# Side-chain changes in a nanobody designed against RelE

The target is the addiction module toxin RelE: MYTVDYTRQALKTHSKLPRNIALQIREKMADITEDPYAQHGNVTKLQNRAGYGLRVGDWRVIYNIDRGKTIIIVIKIGTRGEVYR

The starting nanobody, numbered sequentially like the target, is: EVQLLESGGGEVQPGGSLRLSCAASGFTFSDYDMSWYRQAPGKQREWVSTIFVSGKTHYAESVKGRFTISRDNAKNTLYLQMSSLRAEDTAVYYCARLDLYGSTFYTGRGVDVWGQGTLVTVKP

Predicted complex (target, then binder):
Amino acid sequence: MYTVDYTRQALKTHSKLPRNIALQIREKMADITEDPYAQHGNVTKLQNRAGYGLRVGDWRVIYNIDRGKTIIIVIKIGTRGEVYR
Amino acid sequence: EVQLLESGGGEVQPGGSLRLSCAASGFTFSDYDMSWYRQAPGKQREWVSTIFVSGKTHYAESVKGRFTISRDNAKNTLYLQMSSLRAEDTAVYYCARLDLYGSTFYTGRGVDVWGQGTLVTVKP
Repeated sequence: MYTVDYTRQALKTHSKLPRNIALQIREKMADITEDPYAQHGNVTKLQNRAGYGLRVGDWRVIYNIDRGKTIIIVIKIGTRGEVYR
Repeated sequence: EVQLLESGGGEVQPGGSLRLSCAASGFTFSDYDMSWYRQAPGKQREWVSTIFVSGKTHYAESVKGRFTISRDNAKNTLYLQMSSLRAEDTAVYYCARLDLYGSTFYTGRGVDVWGQGTLVTVKP
């Protein structure tokens, strides 16, 4: 069973998000743990870099899957323009 | 003062069923993701299930298909319906309110309020 962890930077950003966005991100990341490699709504595999992007409103969540540790690591949370720079 | 009060624990035969309740007070219950945890004798506390504000649910692998978490926001009450109980389900069960931000509930580090616990004993 996969679990979710956050980098220190991602945790800091998550703590400052609007309440509804923060809750939706937590729920959607938990959904992804049920089958991390399945197709999930609002999830795109990133092109020309490792990882995945989840959309929640105007926000984007960048995450990687560590199969060896069975963990999903949220790398970065930001707006569309910020997160892809 | 935020309080969580569990009830419904007791002794049950293997294969039996119990329903746990957790009465919440002192906060806006409908605004929080809520979880159940359990602690067997001599073991660390482990995550059992989470219900999100949306009503969506997630379960630990060991209880999938046997336990159902639910909530009644009008009654400020969280439930855990347990069925097909096994000896390894014997534990103190804790109701928990999850921290809003940034924490993972899988380890219990995302819990900001714990209940007192209710004992469930499944006879061998």

All structures and effects on binding here are a computational model's best guesses, not measured results.

Design 1. L98D changes a CDR3 leucine that rests against the target's Arg26. Predicted binding strength for this variant is lower than for the starting design, which remains the parent, the best design so far. Asp98 forms a salt bridge with Arg26, but the binder's Phe52 and Asp99 lose their contacts with that arginine, and its Gly102 loses a hydrogen bond to target His14. The new charge pair probably costs more in disturbed neighbours than it returns.

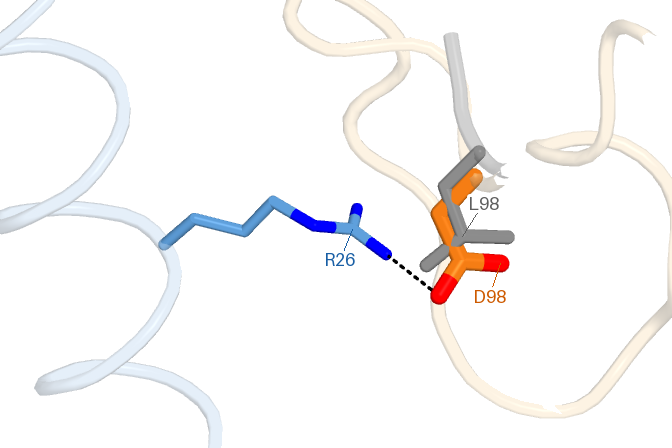
L98D beside target Arg26, with the old side chain in gray, the new one in orange and the target in blue. Throughout, dashed lines are the polar contacts of just the one model drawn; the discussion ignores those that don't recur across predictions.

Design 2. S54H replaces a CDR2 serine that hydrogen-bonds to the target's Glu27. Predicted binding with S54H worsens sharply. The nanobody can no longer be placed reliably, so there are no new contacts to inspect. A ring may simply not fit where a small hydroxyl meets the target helix.

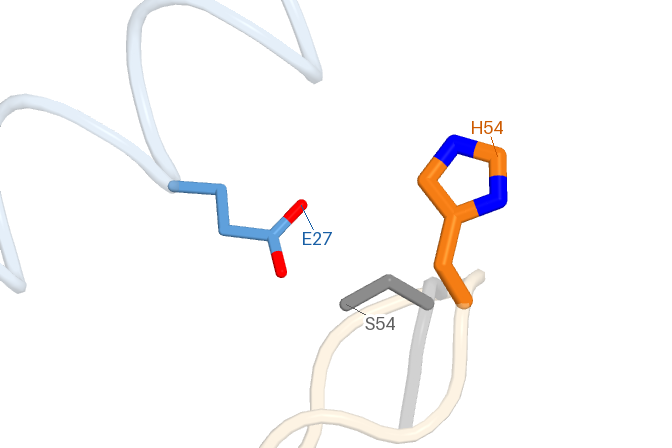
S54H with target Glu27.

Design 3. G102R puts a long, charged side chain on a CDR3 glycine whose backbone hydrogen-bonds to target His14. When G102R is introduced into the parent, modelled binding is greatly weakened. No dependable complex emerges. Arginine is plausibly too large for this part of the loop, and its charge may be unwelcome near target Arg26.

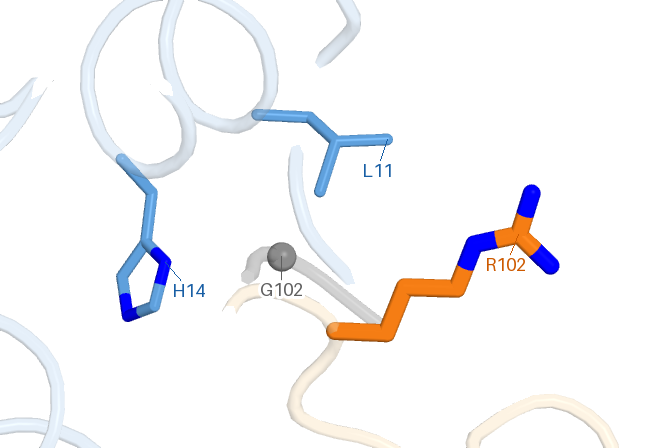
G102R with target Leu11 and His14.

Design 4. H58W alters a CDR2 histidine that lies against the target's Ala30 and Glu34 and hydrogen-bonds to its Asp31 and Glu34. The change is expected to weaken the complex severely. The binding geometry becomes uncertain. Tryptophan is bulkier and has only one ring nitrogen, so it probably cannot serve both acidic partners as histidine does.

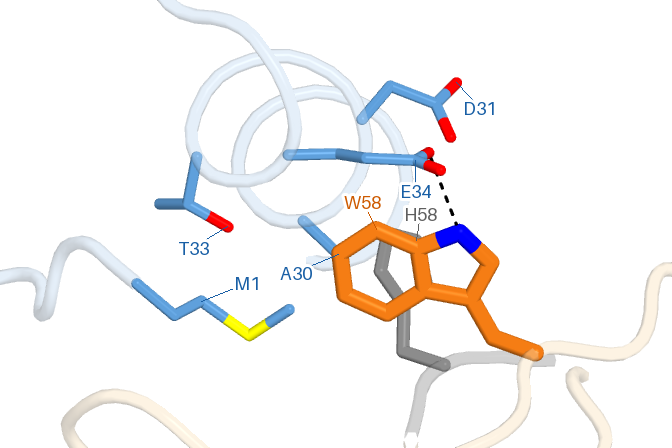
H58W among target Met1, Ala30, Asp31, Thr33 and Glu34.

Design 5. F105L swaps a CDR3 phenylalanine that touches target Arg26 and Ala30 for leucine. After F105L, the binder is predicted to hold the target more tightly than the parent does, and this design becomes the new parent. Leu105 keeps both contacts, adds target Val4 and Met29, and makes a backbone-to-backbone hydrogen bond with Val4. The smaller, branched side chain seems to settle better between helix and strand than the flat ring.

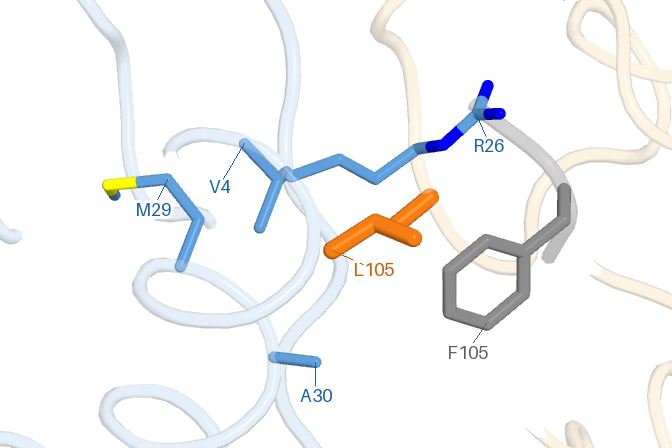
F105L with target Val4, Arg26, Met29 and Ala30.

Design 6. G110A adds a methyl group to a CDR3 glycine that has no consistent contact with the target. Computed binding strength seems lower than for the parent. Ala110 only grazes target Arg26, while the binder's Thr104, Leu105 and Thr107 lose interactions along target residues Thr3 to Asp5. Glycine may permit a loop shape that alanine disfavors, so a residue can matter without touching the target.

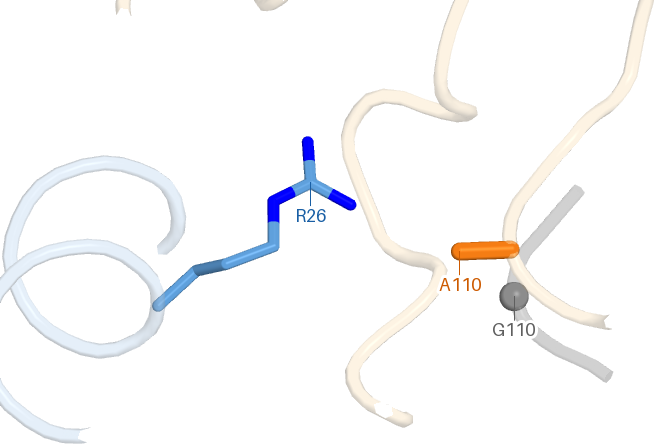
G110A near target Arg26.

Design 7. R109E reverses the charge of a CDR3 arginine that forms a salt bridge with target Asp5. Predicted binding with R109E holds, and the parent is kept. Glu109 finds no lasting partner, and other contacts shift, including a new hydrogen bond from binder Tyr106 to target Thr33. Either the salt bridge is worth little, as is common for exposed ones, or the shifts offset its loss.

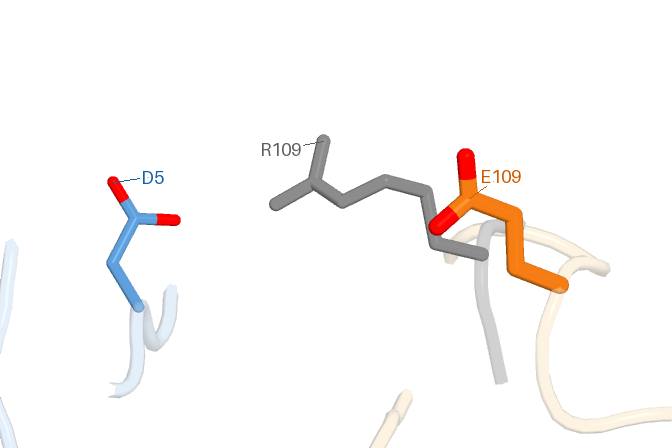
R109E with target Asp5.

Design 8. G102T returns to the binder's Gly102, which in this parent only brushes target His14. When G102T is introduced, modelled binding is weakened. Yet the Thr102 backbone hydrogen-bonds to target Arg26, and binder Leu100 reaches target Leu23, so the contacts do not explain the result. Threonine branches right next to the backbone, which might strain the loop here.

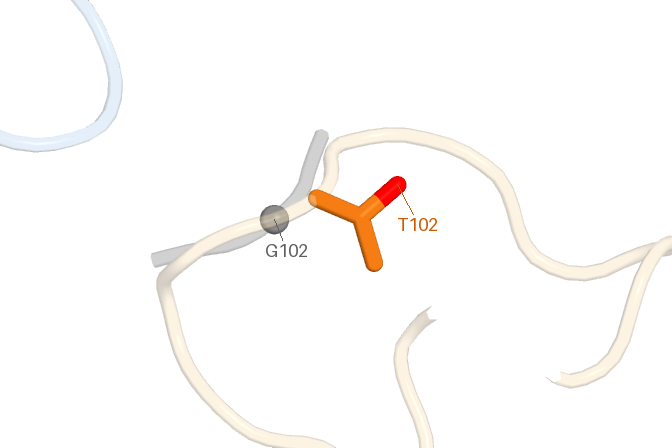
G102T, with no target residue near enough to be drawn.

Design 9. D99W replaces a CDR3 aspartate whose backbone hydrogen-bonds to target Arg26. The change is expected to weaken the complex greatly. No trustworthy arrangement of the two proteins is found. Although the original bond uses the backbone, a large aromatic side chain could reshape the loop that positions it.

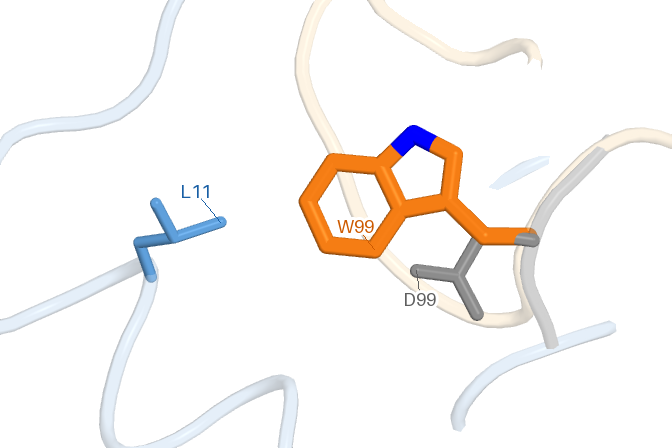
D99W with target Leu11.

Design 10. L98P puts proline in place of the CDR3 leucine lying against target Arg26. After L98P, the binder is predicted to hold on more loosely than the parent does. Pro98 hardly reaches the arginine, and new contacts from binder Tyr101 to target Arg19 and Ala22 apparently do not compensate. Lost packing is a likely cause, perhaps along with proline's restricted backbone.

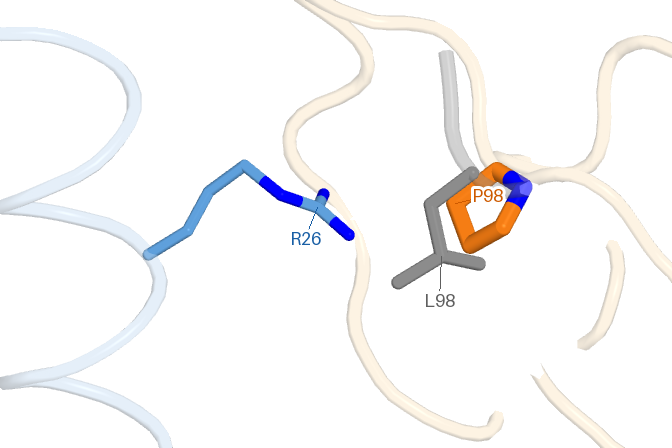
L98P beside target Arg26.

Design 11. Y101Q exchanges a CDR3 tyrosine that touches target Ser15 for glutamine. Computed binding strength seems level with the parent's, and the change is not carried forward. Gln101 still touches Ser15, and its backbone hydrogen-bonds to target His14. The aromatic ring appears dispensable in this parent.

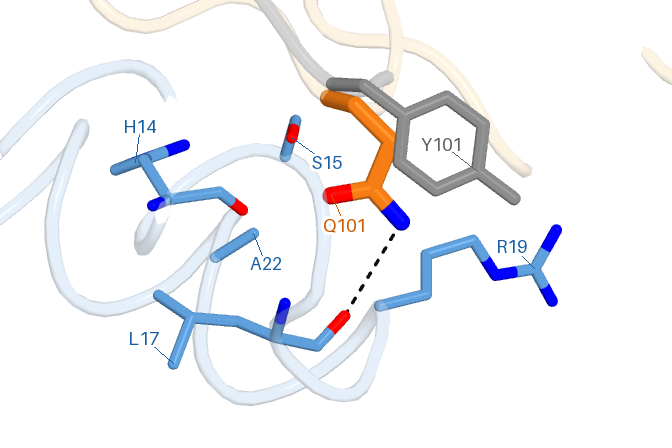
Y101Q with target His14, Ser15, Leu17, Arg19 and Ala22.

Design 12. S103T adds a methyl group to a CDR3 serine that only skims the target's Tyr6, Leu11, His14 and Arg26. Predicted binding with S103T improves, and the parent now carries F105L+S103T. Thr103 sits against Tyr6, Leu11 and His14, and binder Leu100 gains target Leu23. The methyl probably fills a small hollow, enough to outweigh the loss of contacts from binder Thr104 and Leu105 to target Asp5 and Val4.

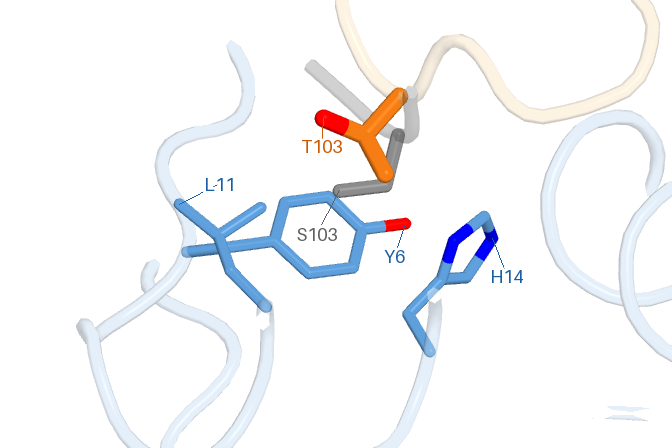
S103T with target Tyr6, Leu11 and His14.

Design 13. L98A trims the CDR3 leucine next to target Arg26 down to a methyl group. When L98A is introduced, modelled binding is greatly weakened. Ala98 scarcely meets the arginine, although a few contacts appear elsewhere. With aspartate and proline also faring worse, the position seems to need leucine's nonpolar bulk, both to flank Arg26 and perhaps to support the loop.

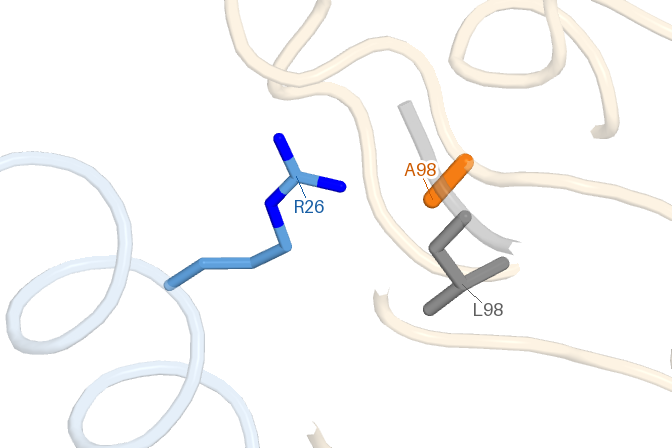
L98A beside target Arg26.

Design 14. D33V replaces the CDR1 aspartate that forms a salt bridge with target Arg26. The change is expected to weaken the complex severely. The nanobody has no well-defined position on the target. Valine cannot pair with the arginine, which would probably be left enclosed by binder residues without a countercharge.

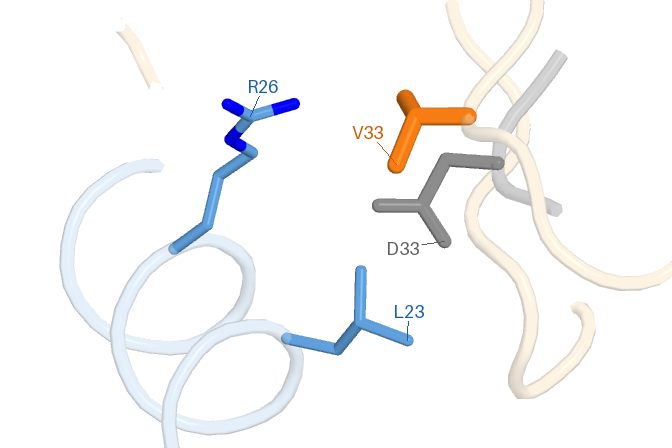
D33V with target Leu23 and Arg26.

Design 15. D33M substitutes a longer, flexible side chain for the same acidic partner of target Arg26. After D33M, the binder is predicted to hold on far more loosely than the parent does. Again no reliable complex forms. Two differently shaped nonpolar residues give the same result, which points to the missing charge as the cause.

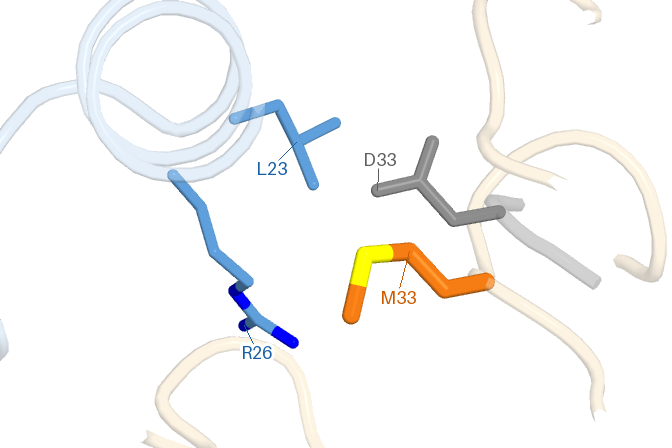
D33M with target Leu23 and Arg26.

Design 16. T103M lengthens the CDR3 residue nestled against target Tyr6, Leu11 and His14. Computed binding strength seems lower than for the parent. Met103 keeps Tyr6 and His14 and reaches target Ile25 and Arg26, but gives up Leu11, while binder Leu100 loses target Leu23. If serine underfills this site, methionine may overshoot it, and a flexible chain also costs more to hold still.

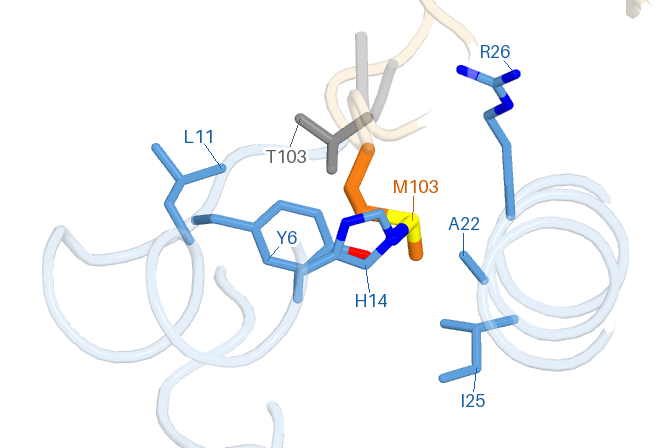
T103M among target Tyr6, Leu11, His14, Ala22, Ile25 and Arg26.

Design 17. G102S gives a small polar side chain to the binder's Gly102, whose backbone now hydrogen-bonds to target Arg26. Predicted binding with G102S improves, and the change joins the parent. Ser102 keeps that bond, and binder Tyr101 gains a hydrogen bond to the backbone of target Arg19. Serine may steady the loop without threonine's branching or arginine's bulk, though those were tried in earlier parents.

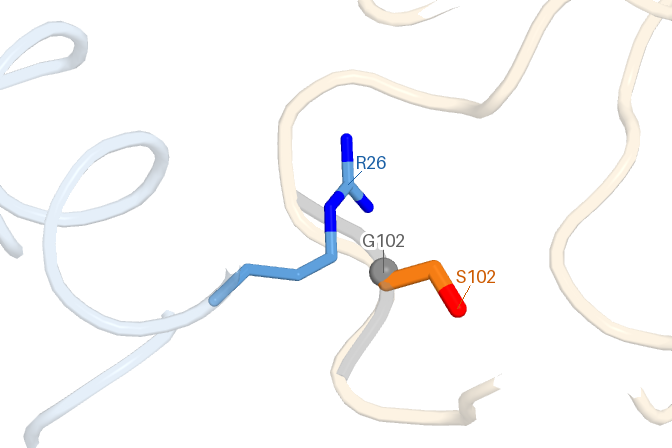
G102S with target Arg26.

Design 18. L100W enlarges a CDR3 leucine that lies against target Arg19 and Leu23. When L100W is introduced, modelled binding is left essentially unchanged, so leucine stays. Trp100 touches the same residues, and binder Lys56 adds packing against target Asp31. The site seems open enough to accept a large ring without rewarding it.

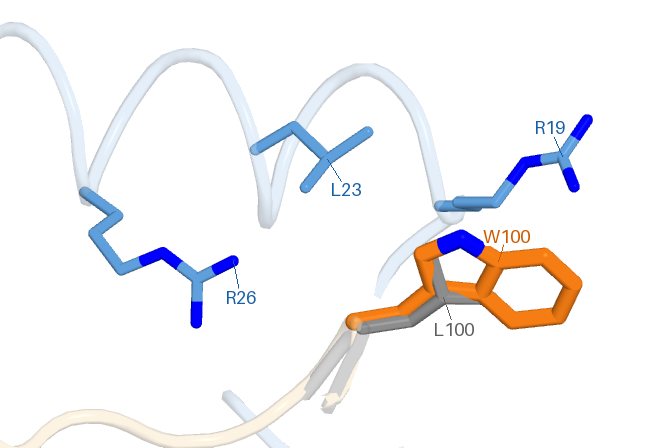
L100W with target Arg19, Leu23 and Arg26.

The best design overall is design 17, with G102S+S103T+F105L, and it is predicted to bind far better than the starting nanobody: EVQLLESGGGEVQPGGSLRLSCAASGFTFSDYDMSWYRQAPGKQREWVSTIFVSGKTHYAESVKGRFTISRDNAKNTLYLQMSSLRAEDTAVYYCARLDLYSTTLYTGRGVDVWGQGTLVTVKP

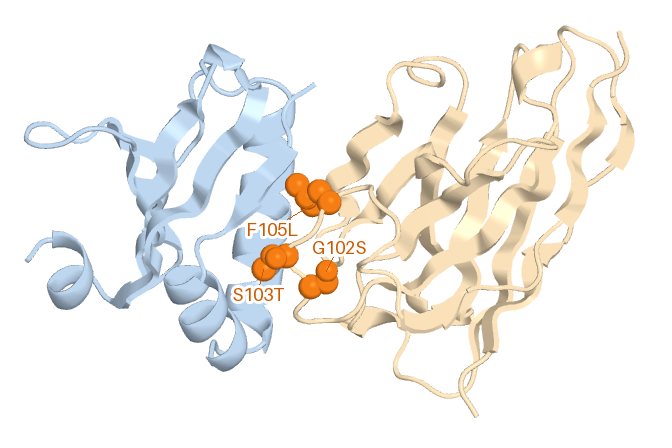
The final complex, with the target in pale blue, the binder in pale orange and the side chains that differ from the start as orange spheres.

The predictions favor a binder organized around RelE's Arg26. On the binder, that means an acidic Asp33 to pair with the charge, Phe52, Leu98 and Leu105 to pack around the side chain, and the backbones of Asp99 and Ser102 to hydrogen-bond to it. The acidic stretch of the same target helix, Glu27, Asp31 and Glu34, is met by the binder's compact hydrogen-bonding Ser54 and His58 and its positive Lys56 and Lys64. The binder's own Asp31 pairs with target Arg19, although this aspartate, the lysines and Phe52 are untested.

The predicted gains come from modest adjustments in CDR3: a small serine at 102, a threonine at 103 against target Tyr6, Leu11 and His14, and an aliphatic leucine at 105. Binder positions 100, 101 and 109 each tolerate the one substitution tried. The predictions disfavor removing the charge at 33, shrinking or charging Leu98, placing bulky residues at 54, 58, 99, 102 or 103, branching at 102, and adding even a methyl group at Gly110.